# Fitting an antibody to a bacterial Aha1 domain protein

How can one antibody surface suit both acidic side chains and greasy methionines? This site on a bacterial Aha1 domain protein mixes the two with histidines and exposed backbone, so a binder must accommodate charge, nonpolar surface and hydrogen-bonding groups within a small area. All structures and binding changes described here come from computation, not from laboratory measurement.

The target sequence: MVNINHRIGIKASPEKIYQALTTDDGLKKWWTNDISGAGVVGSTIKFRFNGGGPDFKVTKLIPNKTVCWQHAGNMPESWMGTEISFQLETVENQTFVRFTHSNWHETTDFMAHCNTKWAVFLLSLKDALEIGKGTPFPNDIQIDHS

The starting antibody Fv: VH: EVQLVESGGGLVKPGGSLKLSCTASGFTFSDYWMSWVRQTPEKRLEWVAFILKDGSFSYYPDTVKGRFTISRDNAENTLYLQMSSLKSEDTAIYYCARSYKLRFDYWGLGTTLTVSS VL: DIQMTQSPSSLSASLGGRVTITCKASQDIFKDLAWYQHKPGKGPRLLIHYTDRLQPGIPSRFSGSGSGRDYSFSISNLEPEDVATYYCLQNLGPFSFGAGTKLELK

The two are predicted to dock like this:
């Protein structure tokens, strides 16, 4: 079992970060412009990138502290059984976001690709909240030239 | 030593329903994800369903989503496929497959479903 | 969805010879590709995973290679037991198999 882990500091309240992680409009500002279904525990969020993309079931919400999603189908298949977690902790003048994409079956080139893409989108989240403009798909940083 | 034995195949009319079973032995069933994969009369292999080891989530291609339900009983070492609203294109040999690191590492001999109008 | 184009659809080769089968993906699959052997009346047998990693008990005369969209599978020193249909599988996106390659001996 292998995990992707990231930690970033954002100069924003945990309330604003939580809203950016738990609403359709919030998610569209940093991750992708085609999202539906955010909201409550048990709902399924559909993330789309040119018509394809993963479904996530919201499994845990602790206001301003914790957001957890379970991969619930569709692409990519290597995400089957994996979970995504955001843990928020305010320390002095910033909120740290601890990100985990857990339960990967093995280390692969695709896992390495996702590791870098998560870092790109977490920096997009940081920019969305700190300077008012993230870089969601399709305007995200291109990490290779395939 | 790993054995997967499918049963429950048969002849069904379009629109009908059928439930397939697969009994597992020779390994700890509850430690593995399981799948159904079918071979069409044209000899193409098609993934049909995937279930996590604890049964908490199931995954399907669009071609069968809403019509097929994969389930498991870990106490009985048995995998199931409930099929409904069957179509002629569902005619195939259905294989029970053990899933390991997103590939099908052991397969049964298959059970045949024929959907004939 | 990711389409796998497998070539050739059939081939015939001599005992002791070598054959190569190819699969081309419609997009980069990051080496998430497996090879299967299927004989009538039996379930498919996993030979190779992650492009080039042989399963335990599979003879070293089976090999795989590739990256990106282009992948190859080879059998050297062909034996009568190698008569079968061979399939590639990509497991990056929704699982999809190549159309298969039927191998016959001359």

Numbering runs sequentially along each chain. Antibody residues are marked VH or VL, and unmarked residues belong to the target.

## CDR-H2 and the VL loops

What happens if VH takes L to V at position 52 and Y to I at 59, while VL takes F to L at 30 and D to Y at 32? The mutant is computed to be strongly unfavorable, and the starting design stays. In that design, VH L52 rests on G81, and VH Y59 hydrogen-bonds to the backbone of H71 and G81. VL F30 lies against D109, F110 and H113, while VL D32 only grazes T108 and F110. Isoleucine cannot make tyrosine's side-chain hydrogen bonds, but the mutant has no reliable pose, and no single swap can be blamed.

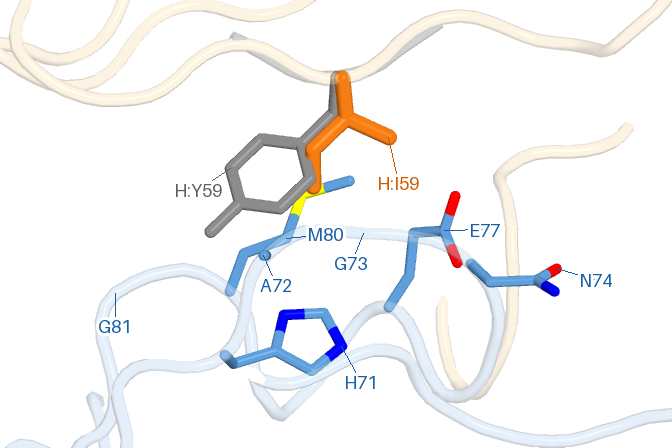
VH Y to I at position 59, laid onto the earlier pose near H71, M80 and G81, with the old side chain gray, the new one orange and target residues blue. The close-ups each come from a single predicted structure, whose polar contacts are dashed; the text goes by what most predictions agree on, which may be fewer bonds.

How about L to I at VH position 52 with Y to F at VL position 50? This pair is also computed to be very unfavorable, and is dropped. VL Y50 touches T108 and hydrogen-bonds to the D109 backbone, which phenylalanine's ring cannot do. Isoleucine moves a branch closer to the VH backbone and might sit differently on G81. Either could matter, but the new placement is too uncertain to tell.

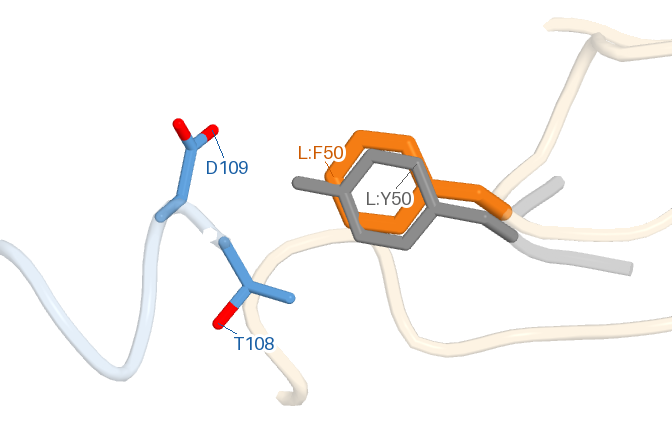
VL Y to F at position 50, beside T108 and D109.

Suppose VH takes F to G at position 57 and Y to G at 59, and VL takes F to L at 30 and L to M at 92? The result is computed to be heavily unfavorable, with no dependable pose, so the start is kept. The glycines remove the rings covering A72 and the H71, G73 and M80 patch, plausibly stripping away much buried surface. The VL swaps also alter both side chains that lean on F110.

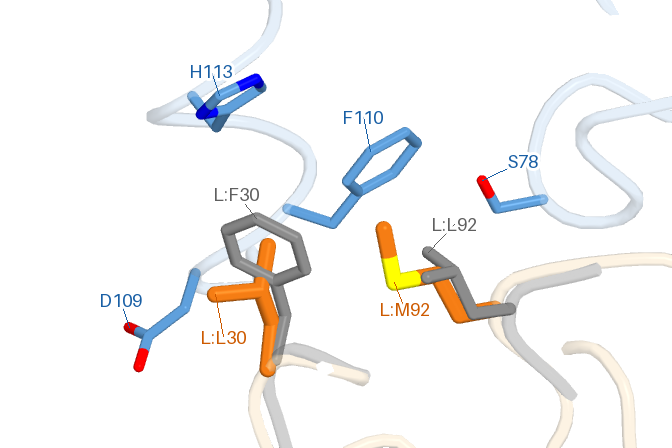
VL L to M at position 92 and F to L at 30, laid onto the earlier pose near S78, D109, F110 and H113.

What do F to S at position 30 and G to Y at 93, both in VL, bring? They bring a large unfavorable change in computed binding, and neither is retained. Serine is probably too small to replace a ring against F110 and H113. Tyrosine adds bulk where glycine just brushes M75 and E77. Without a trustworthy pose, both explanations remain guesses.

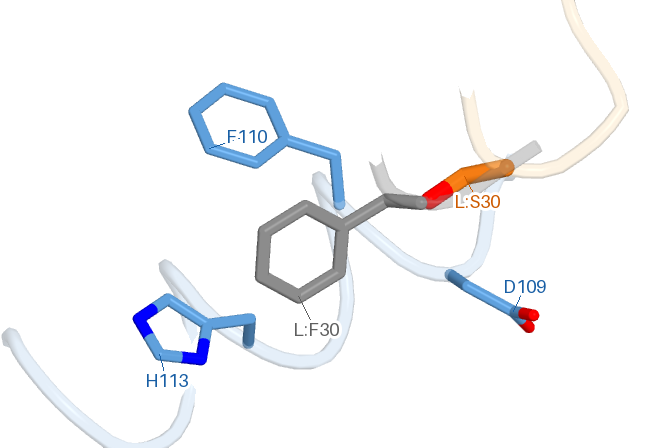
VL F to S at position 30, beside D109, F110 and H113.

## The CDR3 loops and their neighbors

How does the site respond to L to I at VH position 102 and G to I at VL position 93? This mutant is computed to be sharply unfavorable and is set aside. VH L102 nestles among E77, S78, M80 and H105. Both swaps introduce branching next to the backbone, which can restrict a loop, though the model cannot place the mutant well enough to show this.

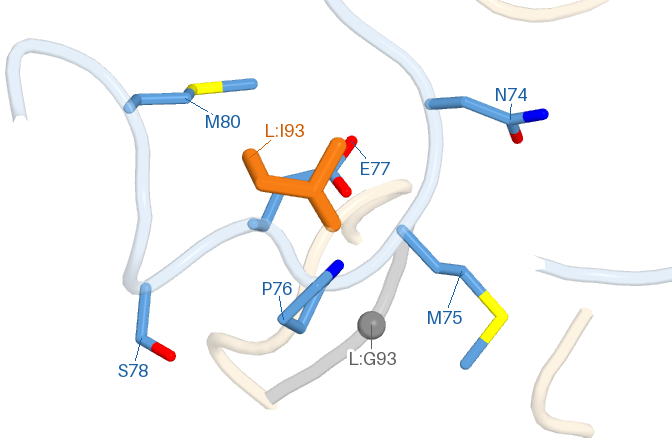
VL G to I at position 93, laid onto the earlier pose near M75, P76 and E77.

What follows from F to M at VH position 57 and Y to R at VL position 50? The pair is computed to be about neutral, so the start remains the best design so far. VH M57 keeps the A72 contact and reaches Q70. VL R50 still touches T108 but trades the D109 hydrogen bond for one to the T107 backbone and a salt bridge with E106. Gains and losses may simply balance.

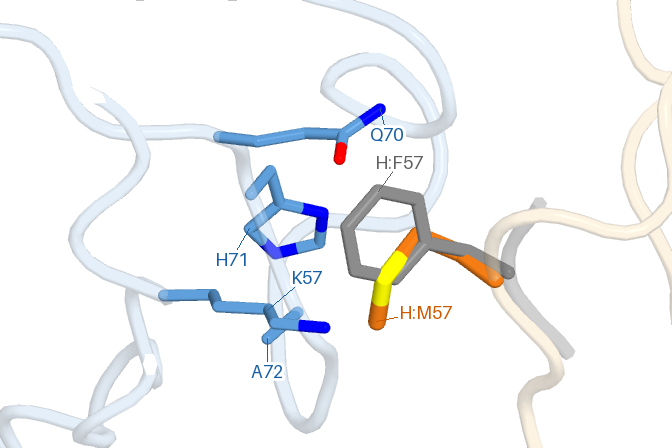
VH F to M at position 57, near K57, Q70, H71 and A72.

And if VH takes F to A at position 57 and K to R at 101, while VL takes F to L at 30 and Y to N at 50? Computed binding shifts far in the unfavorable direction, and the swaps are discarded. Arginine preserves the charge that VH K101 offers E106, but the other swaps shrink side chains facing A72, F110 and T108. Lost coverage is a reasonable suspicion, although no reliable pose confirms it.

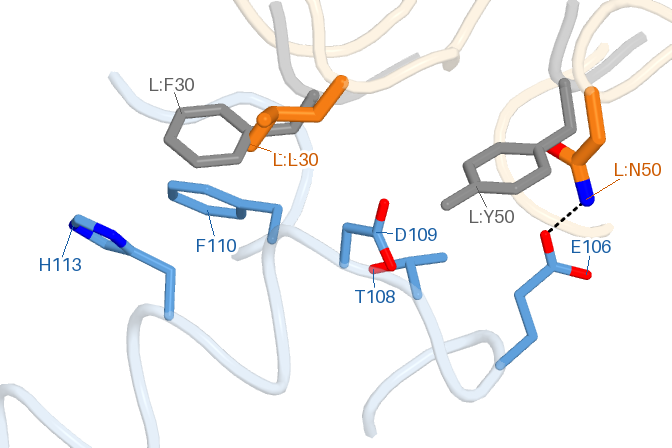
VL F to L at position 30 and Y to N at 50, near E106, T108, D109, F110 and H113.

Where do D to G at position 32 and L to W at 92, both in VL, lead? They are computed to be unfavorable, less severely than the previous mutant, and the start again stands. VL D32 makes only slight contact, whereas VL L92 meets F110 and forms a backbone hydrogen bond with E77. Tryptophan might crowd that spot, but the pose is uncertain.

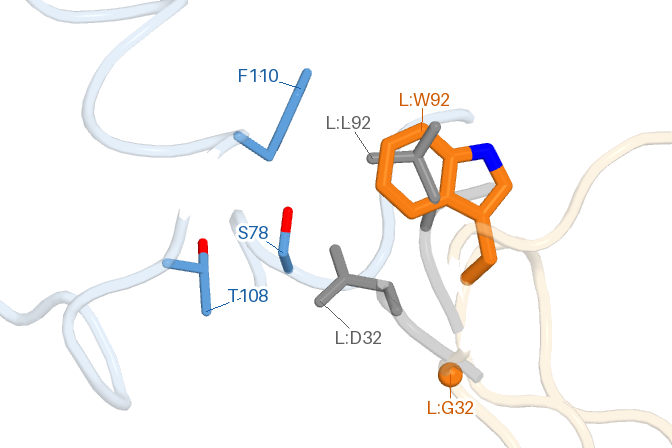
VL L to W at position 92 and D to G at 32, near S78, T108 and F110.

## Rings around the histidines

What comes of W to H at VH position 33 and F to Y at VL position 30? Together they are computed to be favorable, and this mutant becomes the best design so far. VL Y30 keeps the ring contacts with D109, F110 and H113 and adds a hydrogen bond to H113. VH H33 gives up tryptophan's contacts with M80 and G81 and only skims H105. The new bond may help, but the swaps are never tested apart.

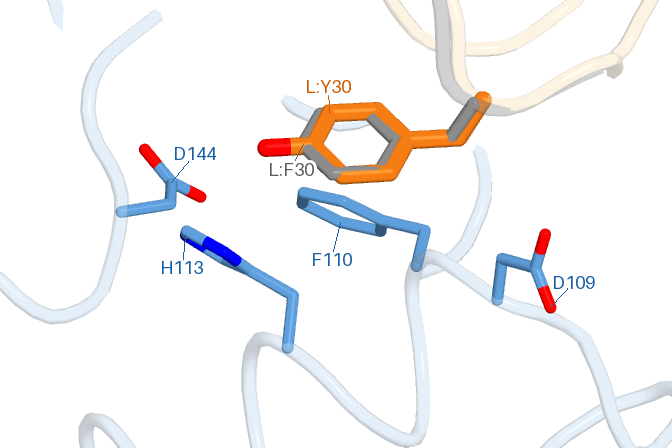
VL F to Y at position 30, near D109, F110 and H113.

Building on that design, what if VH takes L to K at position 52 and F to Y at 57, and VL takes D to E at 28 and D to N at 32? The combination is computed to be highly unfavorable and is not kept. The VL swaps are mild and affect marginal contacts. In VH, lysine puts a charge where leucine covers G81, and tyrosine adds a hydroxyl to the ring beside the target's K57, Q70 and A72. Burying that charge could be costly, but there is no credible pose to check.

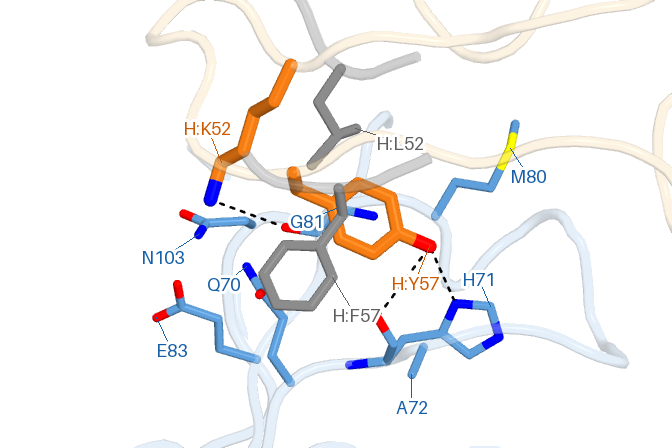
VH F to Y at position 57 and L to K at 52, near Q70, A72, M80 and G81.

How does Y to S at VH position 59 fare alongside D to L at VL position 28? It is computed to be unfavorable, leaving the best design so far unchanged. Serine loses the backbone hydrogen bonds to H71 and G81 and scarcely reaches E77 and M80. Nearby, VH F57 exchanges the target's K57 and Q70 for G73. VL L28 makes firmer contact with S146, apparently too little to compensate.

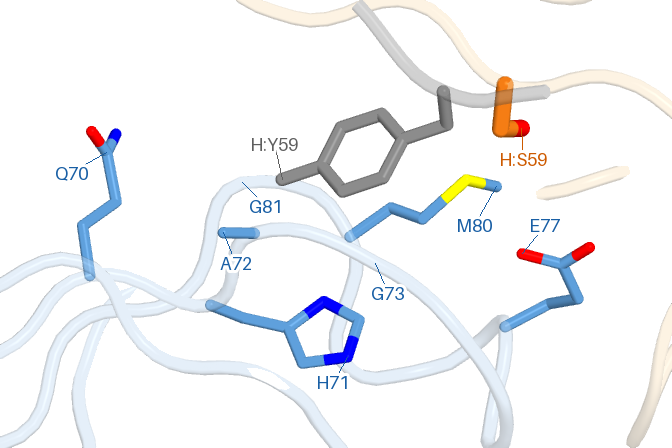
VH Y to S at position 59, near H71, G73, M80 and G81.

What about Y to F at VH position 59 with L to Y at VL position 92? Their computed effect is strongly unfavorable, and both are left behind. Phenylalanine keeps the ring but lacks the hydroxyl for bonding to H71 and G81, while tyrosine enlarges the residue beside F110. With the pose unresolved, either swap could be responsible.

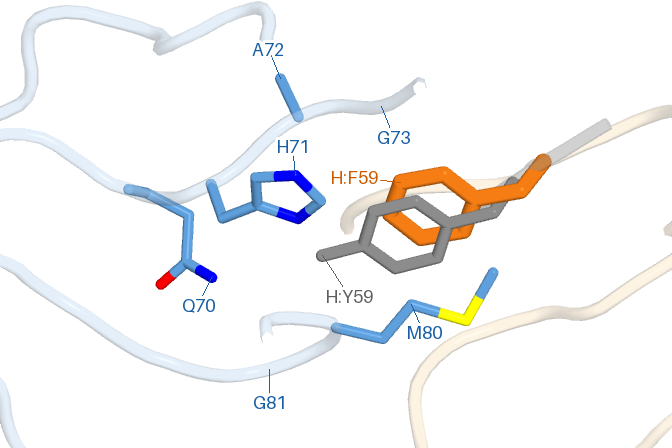
VH Y to F at position 59, near H71, G73, M80 and G81.

## Around E106 and the methionines

What happens when VH takes F to M at position 57 and L to I at 102, and VL takes D to L at 32 and Y to R at 50? This mutant is computed to be favorable, and all four swaps are carried forward. VH M57 preserves the ring's contacts, and VH I102 exchanges S78 for M80. VL R50 gives up T108 and D109 to bond with E106 and the T107 backbone. VL L32 makes little contact, but removing a negative charge may suit this acidic surface. Credit cannot be divided, though VH I102, earlier part of an unfavorable pair, is evidently acceptable here.

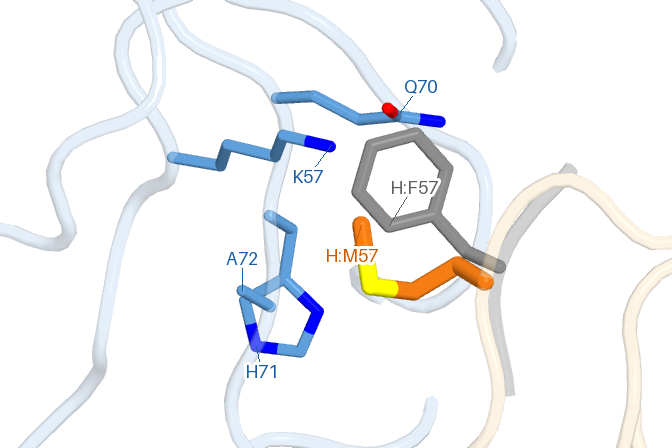
VH F to M at position 57, beside K57, Q70 and A72.

And what of F to S at VH position 50 with G to Q at VL position 93? The pair is computed to be favorable and is adopted. VH S50 still touches M80, and VL Q93 settles against M75 and P76, where glycine offered little. VH L52 now reaches M80, and VH Y59 gains a hydrogen bond to H71. Meanwhile VH I102 trades E77 and M80 for S78, and VL F95 loses a backbone hydrogen bond to E77. The gain may therefore reflect a wider resettling of the interface.

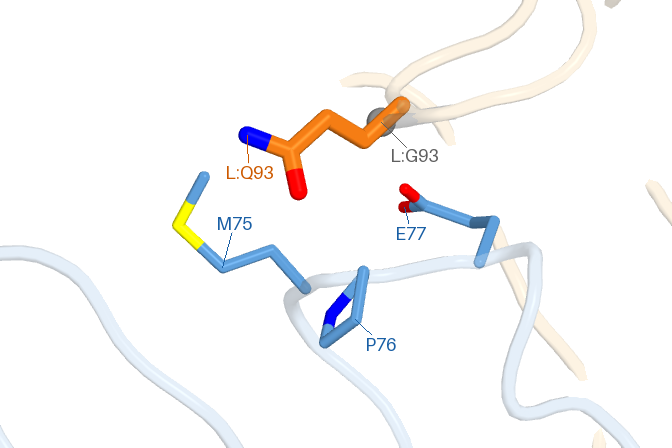
VL G to Q at position 93, beside M75, P76 and E77.

## What this target wants

This last mutant is the best overall. Its predicted binding is far more favorable than the start's, although the modelled interface is only moderately certain.

Its sequence: VH: EVQLVESGGGLVKPGGSLKLSCTASGFTFSDYHMSWVRQTPEKRLEWVASILKDGSMSYYPDTVKGRFTISRDNAENTLYLQMSSLKSEDTAIYYCARSYKIRFDYWGLGTTLTVSS VL: DIQMTQSPSSLSASLGGRVTITCKASQDIYKLLAWYQHKPGKGPRLLIHRTDRLQPGIPSRFSGSGSGRDYSFSISNLEPEDVATYYCLQNLQPFSFGAGTKLELK

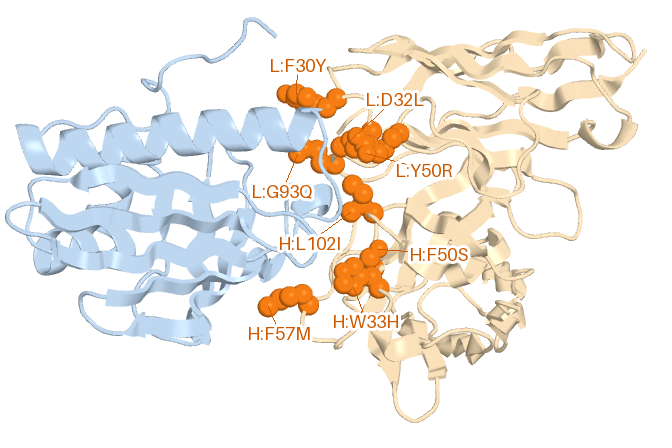
The whole final complex, with the target pale blue, the antibody pale orange and side chains that differ from the start as orange spheres.

The predictions favor tyrosine at VH 59, covering G73 and M80 while hydrogen-bonding to H71, and an aromatic ring at VL 30 against F110 and H113. They favor nonpolar contact from VH L52, VH M57, VH I102, VL L92 and VL F95, and positive charge near E106 from VH K101, VH R103 and VL R50. The best design also has smaller side chains at VH 33 and 50, leucine at VL 32, and flexible glutamine at VL 93.

They argue against replacing VH Y59, VH L52 or VL L92, shrinking VL 30, cutting VH 57 down to glycine or alanine, and putting tyrosine or isoleucine at VL 93. Because every mutant combines swaps, these preferences are inferences from patterns across the mutants.